User: The target is a bacterial multi-ubiquitin domain-containing protein: MKQHNDDKCKPNQNVKVLLNGDKVKIKSGTYIVSDLKASLGTPSDYELEIVKDGELIPLSDNDEITICGKEVFISHVKCGGSS

The starting nanobody, numbered sequentially, is: EVQLVESGGGLVQAGGSLRLSCAASGSTKNRIFTRWYRQAPGKQRELVASITLGYRTDYVDSVKGRFTISRDNAENTLYLQMNSLKPEDTAVYYCWDIDYIDFDLEYWGQGTQVTVSS

Modelled complex:
């Protein structure tokens, strides 16, 4: 029986996310964050953050994240460098 | 729904300063990414400056060190401080916002004219 609180969305679908305010088309599914950066087109040595409930949450390269669409990401150089 | 209204444009001599404002009406809690663009006659609209929820800023190279983007969350207003203005900065300046819940909803202001004379 499926629980009402679904933790996964349908994988391998074309979805849209935001990266630094730009729309990016990506496949839904579960990513290792380092692979997610490549799929988003952001450099591997940038920090990637996700916006949740108005807060910026850093993502570590080894973390897993499930992409369902409408996720909002910010990427930037590490250590507070200029943009 | 969000409406954006720019103000603060005008005619200024080279070397002068202007402060542009962009007042937003509607939901302010959706404002993660806000930007200033400009469009000179006969040219494509170009990004000038951006600011994020984390207050990270970015600028086109031609304005770095001269322009400063900022936001005032209490007044729901985006600003662009423009110093050391050059004739090349002459353009209509637009603010931009995107609804992070519905990415198809981009909001643009009407624009404010900035004219820099030598």
């Amino acid at each position: 029986m499926k629980q009402h609180n679904d933790d996964k969305c349908k994988p391998n679908q074309n979805v849209k996310v935001l990266l630094n305010g730009d729309k990016v088309k990506i496949k839904s599914g579960t990513y290792i964050v380092s692979d997610l950066k490549a799929s988003l087109g952001t450099p591997s040595d940038y920090e990637l953050e996700i916006v949740k409930d108005g807060e910026l949450i850093p993502l570590s390269d080894n973390d897993e994240i499930t992409i369902c669409g409408k996720e909002v990401f910010i990427s930037h150089v590490k250590c507070g460098g200029s943009s | 729904e969000v409406q954006l209204v720019e103000s603060g444009g005008g005619l200024v001599q080279a070397g002068g300063s202007l402060r542009l404002s962009c007042a937003a009406s509607g939901s302010t809690k959706n404002r993660i990414f806000t930007r200033w663009y400009r469009q000179a006659p006969g040219k494509q609209r170009e990004l000038v400056a951006s600011i994020t929820l984390g207050y990270r800023t970015d600028y086109v190279d031609s304005v770095k060190g001269r322009f400063t983007i900022s936001r005032d969350n209490a007044e729901n207003t985006l600003y662009l401080q423009m110093n050391s203005l050059k004739p090349e900065d002459t353009a209509v300046y637009y603010c931009w916002d995107i609804d992070y819940i519905d990415f198809d909803l981009e909001y643009w202001g009407q624009g404010t004219q900035v004219t820099v004379s030598s």

Advisor: All structures and binding changes here are computed from modelled interfaces, not measured.

User: What happens with nanobody mutations D58N and E106W? D58 has no steady contact, while E106 forms a salt bridge with target K23.

Advisor: This variant is expected to be a weaker binder, so the starting design remains the template. No reliable pose emerges. Tryptophan cannot pair with lysine's charge, which may contribute.

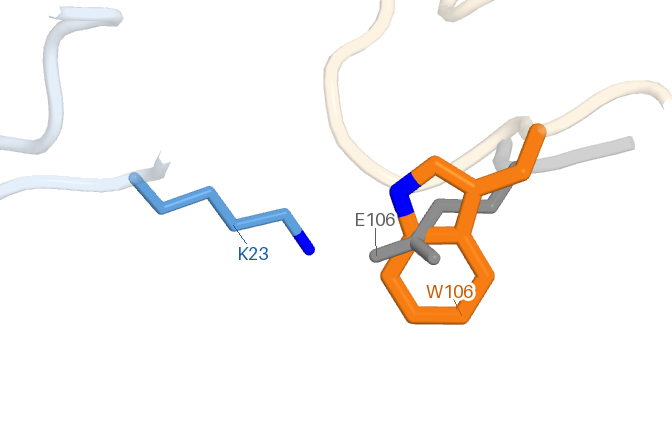
E106W beside target K23, with the old side chain gray, the new one orange and target residues blue. Here and below, any dashes link polar atoms that lie close in one sampled model; some don't hold up in repeat predictions, and the text doesn't count them.

User: And I98D with E106T? I98 rests against target L18.

Advisor: The calculation disfavors it, and its placement is uncertain. The K23 charge partner is again removed, and aspartate probably suits a hydrophobic leucine poorly.

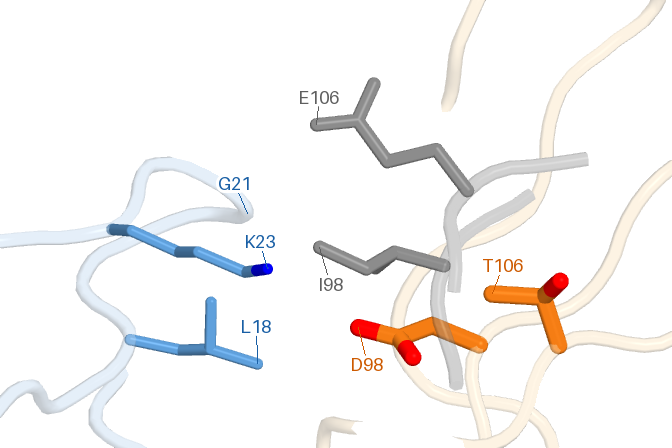
I98D and E106T with target L18, G21 and K23.

User: What about L53P and I101T? L53 lies against target G54, and I101 grazes target K70.

Advisor: The prediction is essentially unchanged, and the template stays. P53 meets target I74, and T101 still grazes K70. Binder Y100 gains contacts with target V51 and G54, while binder R56 loses its hydrogen bond to target H76, so the changes may cancel.

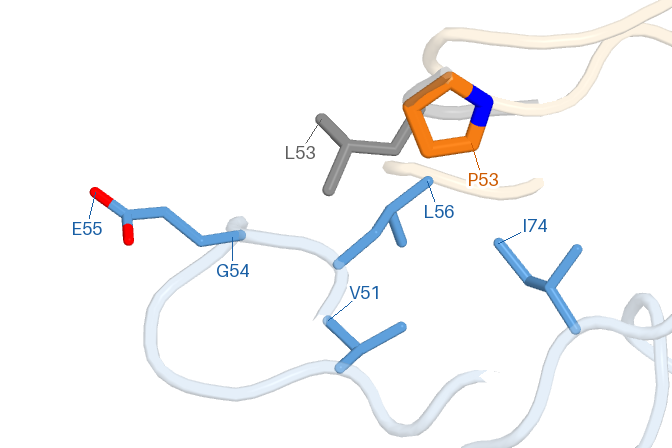
L53P with target V51, G54, E55, L56 and I74.

User: How do F33Y, R35Y and R56N fare? F33 covers target L18, N20, G21, V72 and I74. R35 hydrogen-bonds to the target's N20 and G21 backbone and pairs with its D22. R56 touches and hydrogen-bonds to target H76.

Advisor: A much weaker binder is expected, with no dependable pose. Tyrosine cannot replace R35's salt bridge, but any of these mutations could contribute.

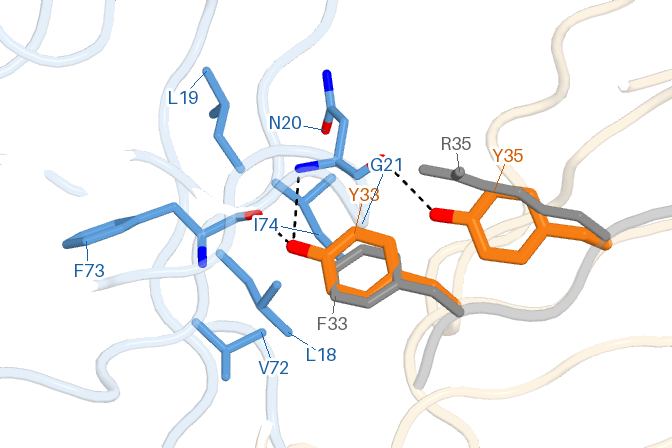
F33Y and R35Y with target L18, N20, G21, V72 and I74.

User: And T52D with Y100F? T52 brushes target I74, and Y100 sits on target V72.

Advisor: The calculation sees little difference, so neither is kept. D52 presses against I74 and binder I32 reaches V72, but F100 only skims target L18 and V72. These look like offsetting changes.

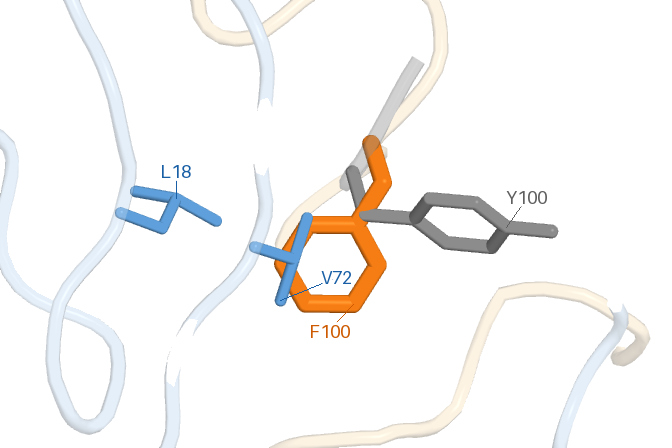
Y100F with target L18 and V72.

User: What of R35N, L53K and W96R? R35 holds the target's N20–D22 stretch, L53 touches its G54, and W96 just reaches its G21.

Advisor: This variant is strongly disfavored by the calculation, which cannot place it confidently. Asparagine lacks arginine's reach and charge, and swapping two hydrophobic residues for charged ones may add to the cost.

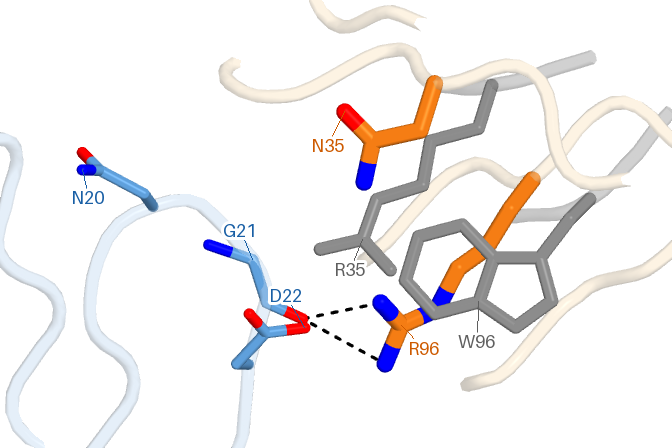
R35N and W96R with target N20, G21 and D22.

User: How about R35S, I101Q and F103E? Beyond R35's bonds and I101's light contact, F103 nestles among target K16, V17, L18, K23, K70 and V72, with a backbone hydrogen bond to K23.

Advisor: It is expected to bind far more weakly, and no convincing pose appears. Despite the nearby lysines, glutamate probably cannot replace a ring's broad packing, though losing R35 could also explain the result.

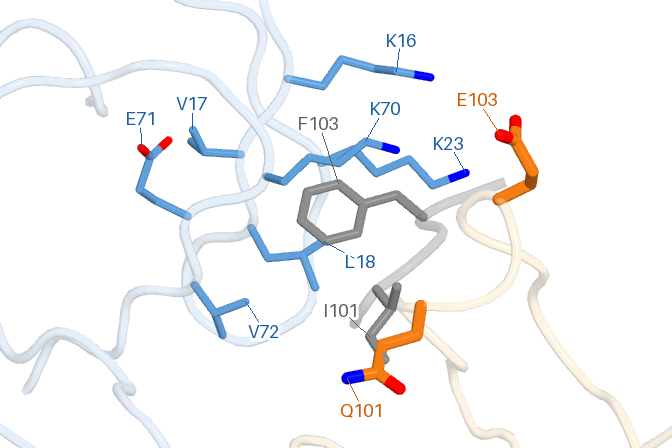
F103E and I101Q, laid onto the template's pose, with target K16, V17, L18, K23, K70 and V72.

User: And I32V with Y100M? I32 contacts target V51, and Y100 contacts target V72.

Advisor: The calculation favors this pair, and it becomes the template. V32 touches both V51 and target I74, while M100 spans V72 and target L18. Flexible methionine may fit this hydrophobic patch better than a ring, though either mutation could be responsible.

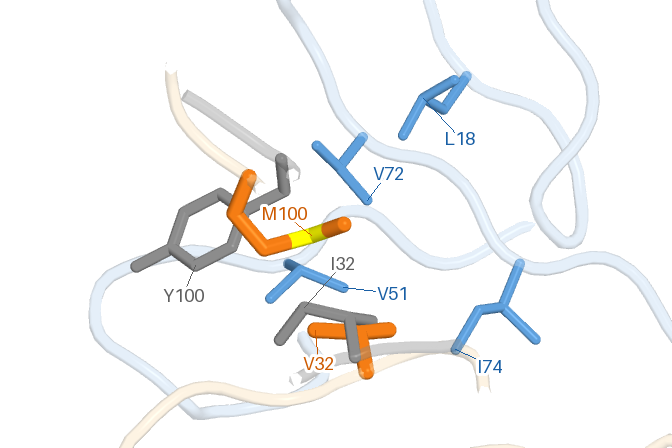
I32V and Y100M with target L18, V51, V72 and I74.

User: What about F33Y and R35N together? F33 covers the target's L18, V72 and I74 patch, and R35 grips its N20–D22 stretch.

Advisor: Weaker binding is expected, so the template holds. The pose shifts: Y33 retains most of the packing and hydrogen-bonds to the target's G21 backbone, but N35 merely brushes G21. New backbone bonds from binder Y37 and T52 apparently cannot offset the lost D22 salt bridge and reduced packing by binder V32, R56 and M100.

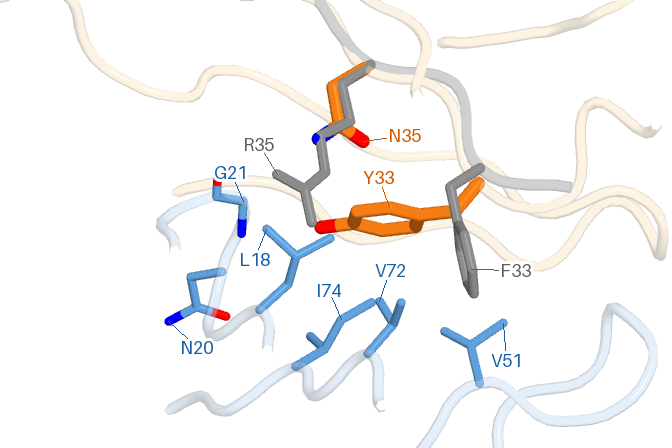
F33Y and R35N, with the old binder laid onto the new pose, beside target L18, N20, G21, V51, V72 and I74.

User: Suppose F33Y comes with R35K and I98M, at those same sites plus I98's contact with target L18?

Advisor: The calculation heavily disfavors that, leaving the pose unresolved. Lysine keeps the charge but may not reproduce arginine's hydrogen bonds. The other mutations prevent a firm conclusion.

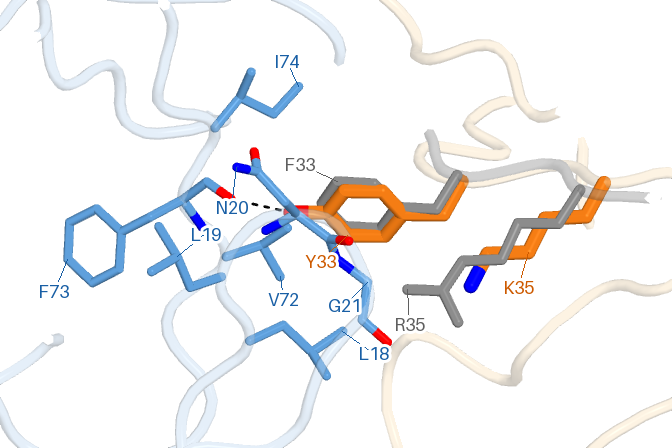
F33Y and R35K with target L18, N20, G21, V72 and I74.

User: And T52S with F103W? T52 skims target I74, and F103 fills the site around target L18 and K23.

Advisor: This is expected to be a stronger binder and is the new template. S52 packs against I74. W103 keeps phenylalanine's contacts except target V72, and its larger ring may better cover the lysines' hydrocarbon stems. Binder R56 also gains target I74 and a salt bridge to target E49, while binder D104 loses its bridge to target K16.

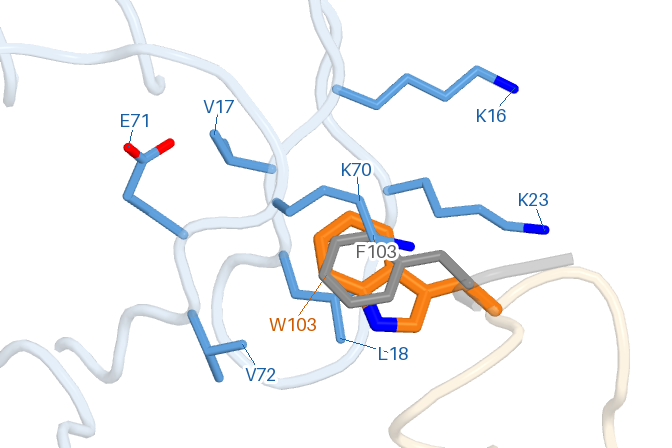
F103W with target K16, V17, L18, K23, K70 and V72.

User: What about R56I, D99N and D102N? R56 engages target E49, I74 and H76, while neither aspartate has a steady partner.

Advisor: The variant is favored by the calculation and takes over as template. I56 touches only H76, and neither asparagine makes a steady contact, so the contacts do not explain the gain. Removing negative charge from CDR3 might help.

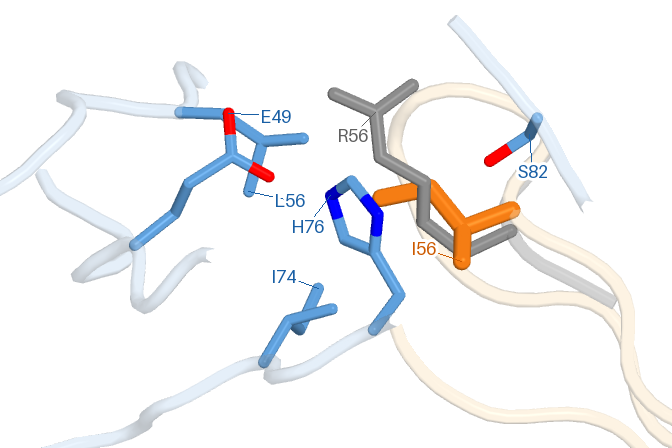
R56I with target E49, L56, I74 and H76.

User: How do R35D, S52G and Y55H do? R35 binds target N20, G21 and D22, S52 now only brushes target I74, and Y55 has no lasting contact.

Advisor: Expect a far weaker binder, without a trustworthy pose. Aspartate at 35 would plausibly repel D22 where arginine attracts it.

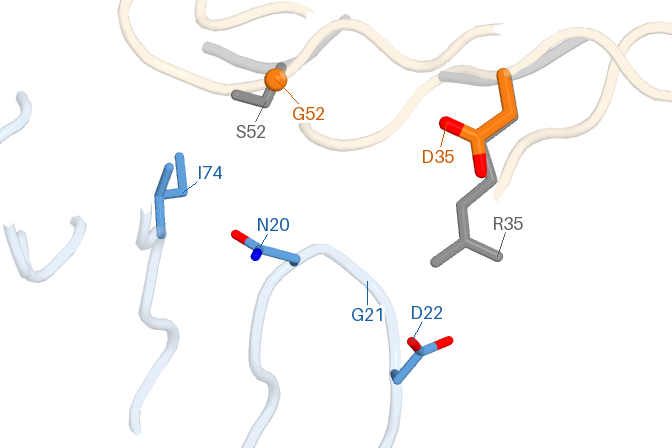
R35D and S52G, laid onto the template's pose, with target N20, G21, D22 and I74.

User: And Y55G with I101D? Y55 has no steady partner, and I101 grazes target K70.

Advisor: Predicted binding stays about level, and the template is retained. Neither new residue holds a contact, though binder V32 regains target V51. Both positions seem peripheral.

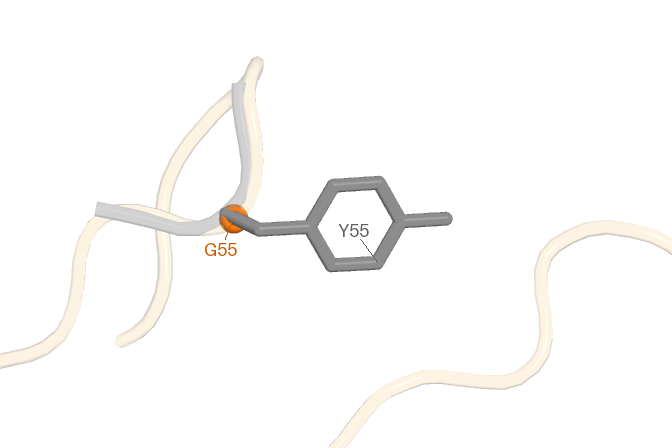
Y55G, with no target residue close enough to draw.

User: What about reverting with N99D and W103F? N99 has no steady contact, while W103 lies among target K16, V17, L18, K23 and K70.

Advisor: The calculation disfavors this, so both are dropped. F103 trades K16 for target V72, and binder D104 loses a salt bridge to K23, although binder V32, I98 and I101 gain contacts. The smaller ring, the restored charge or both may be responsible.

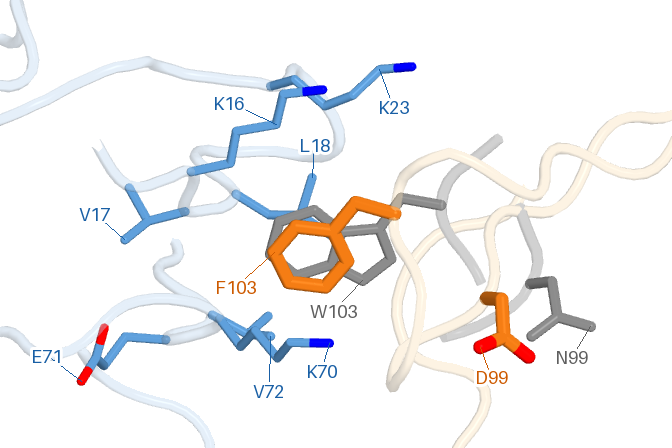
W103F and N99D with target K16, V17, L18, K23, K70 and V72.

User: And S52F, L53T and Y55T? S52 skims target I74, L53 now spans target V51, G54, E55 and L56, and Y55 has no steady partner.

Advisor: It is expected to be a weaker binder, leaving the template in place. F52 packs against target N20 and I74, but T53 only brushes L56 and I74. Losing leucine's broad contact probably outweighs the added ring.

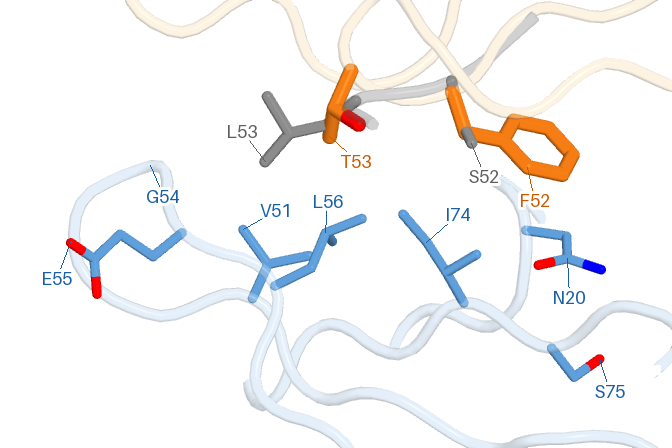
L53T and S52F with target N20, V51, G54, E55, L56 and I74.

User: Which design is best overall, and what does this target want?

Advisor: The best carries I32V, T52S, R56I, D99N, Y100M, D102N and F103W, and is expected to be a much stronger binder than the start, with a confidently modelled interface: EVQLVESGGGLVQAGGSLRLSCAASGSTKNRVFTRWYRQAPGKQRELVASISLGYITDYVDSVKGRFTISRDNAENTLYLQMNSLKPEDTAVYYCWDINMINWDLEYWGQGTQVTVSS

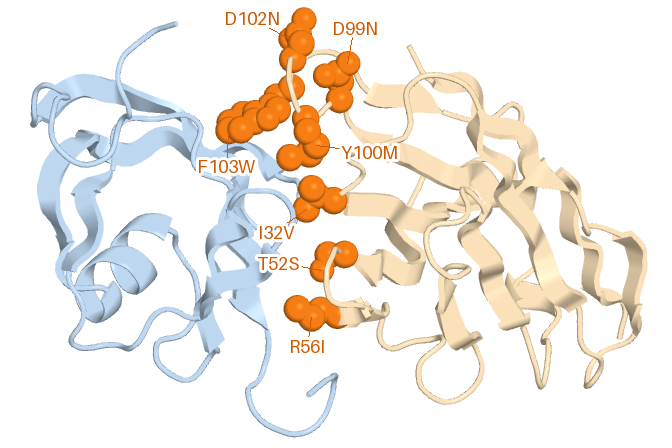
The final complex, with the target pale blue, the binder pale orange and side chains that differ from the start as orange spheres.

The predictions favor hydrophobic cover for the target's L18, V72 and I74, supplied by binder F33 and M100, and a large aromatic at binder 103 among target K16, K23 and K70. Binder L53 covers target V51 and G54–L56, while I56 meets target H76 without needing a charge.

They also favor arginine at binder 35, reaching the target's N20 backbone and D22, and an acidic partner for target K23, here binder D104. Binder positions 55 and 101 appear tolerant. Avoid replacing R35, removing E106, or putting acidic residues at binder 98 or 103. All such variants are disfavored, though each carries other mutations too.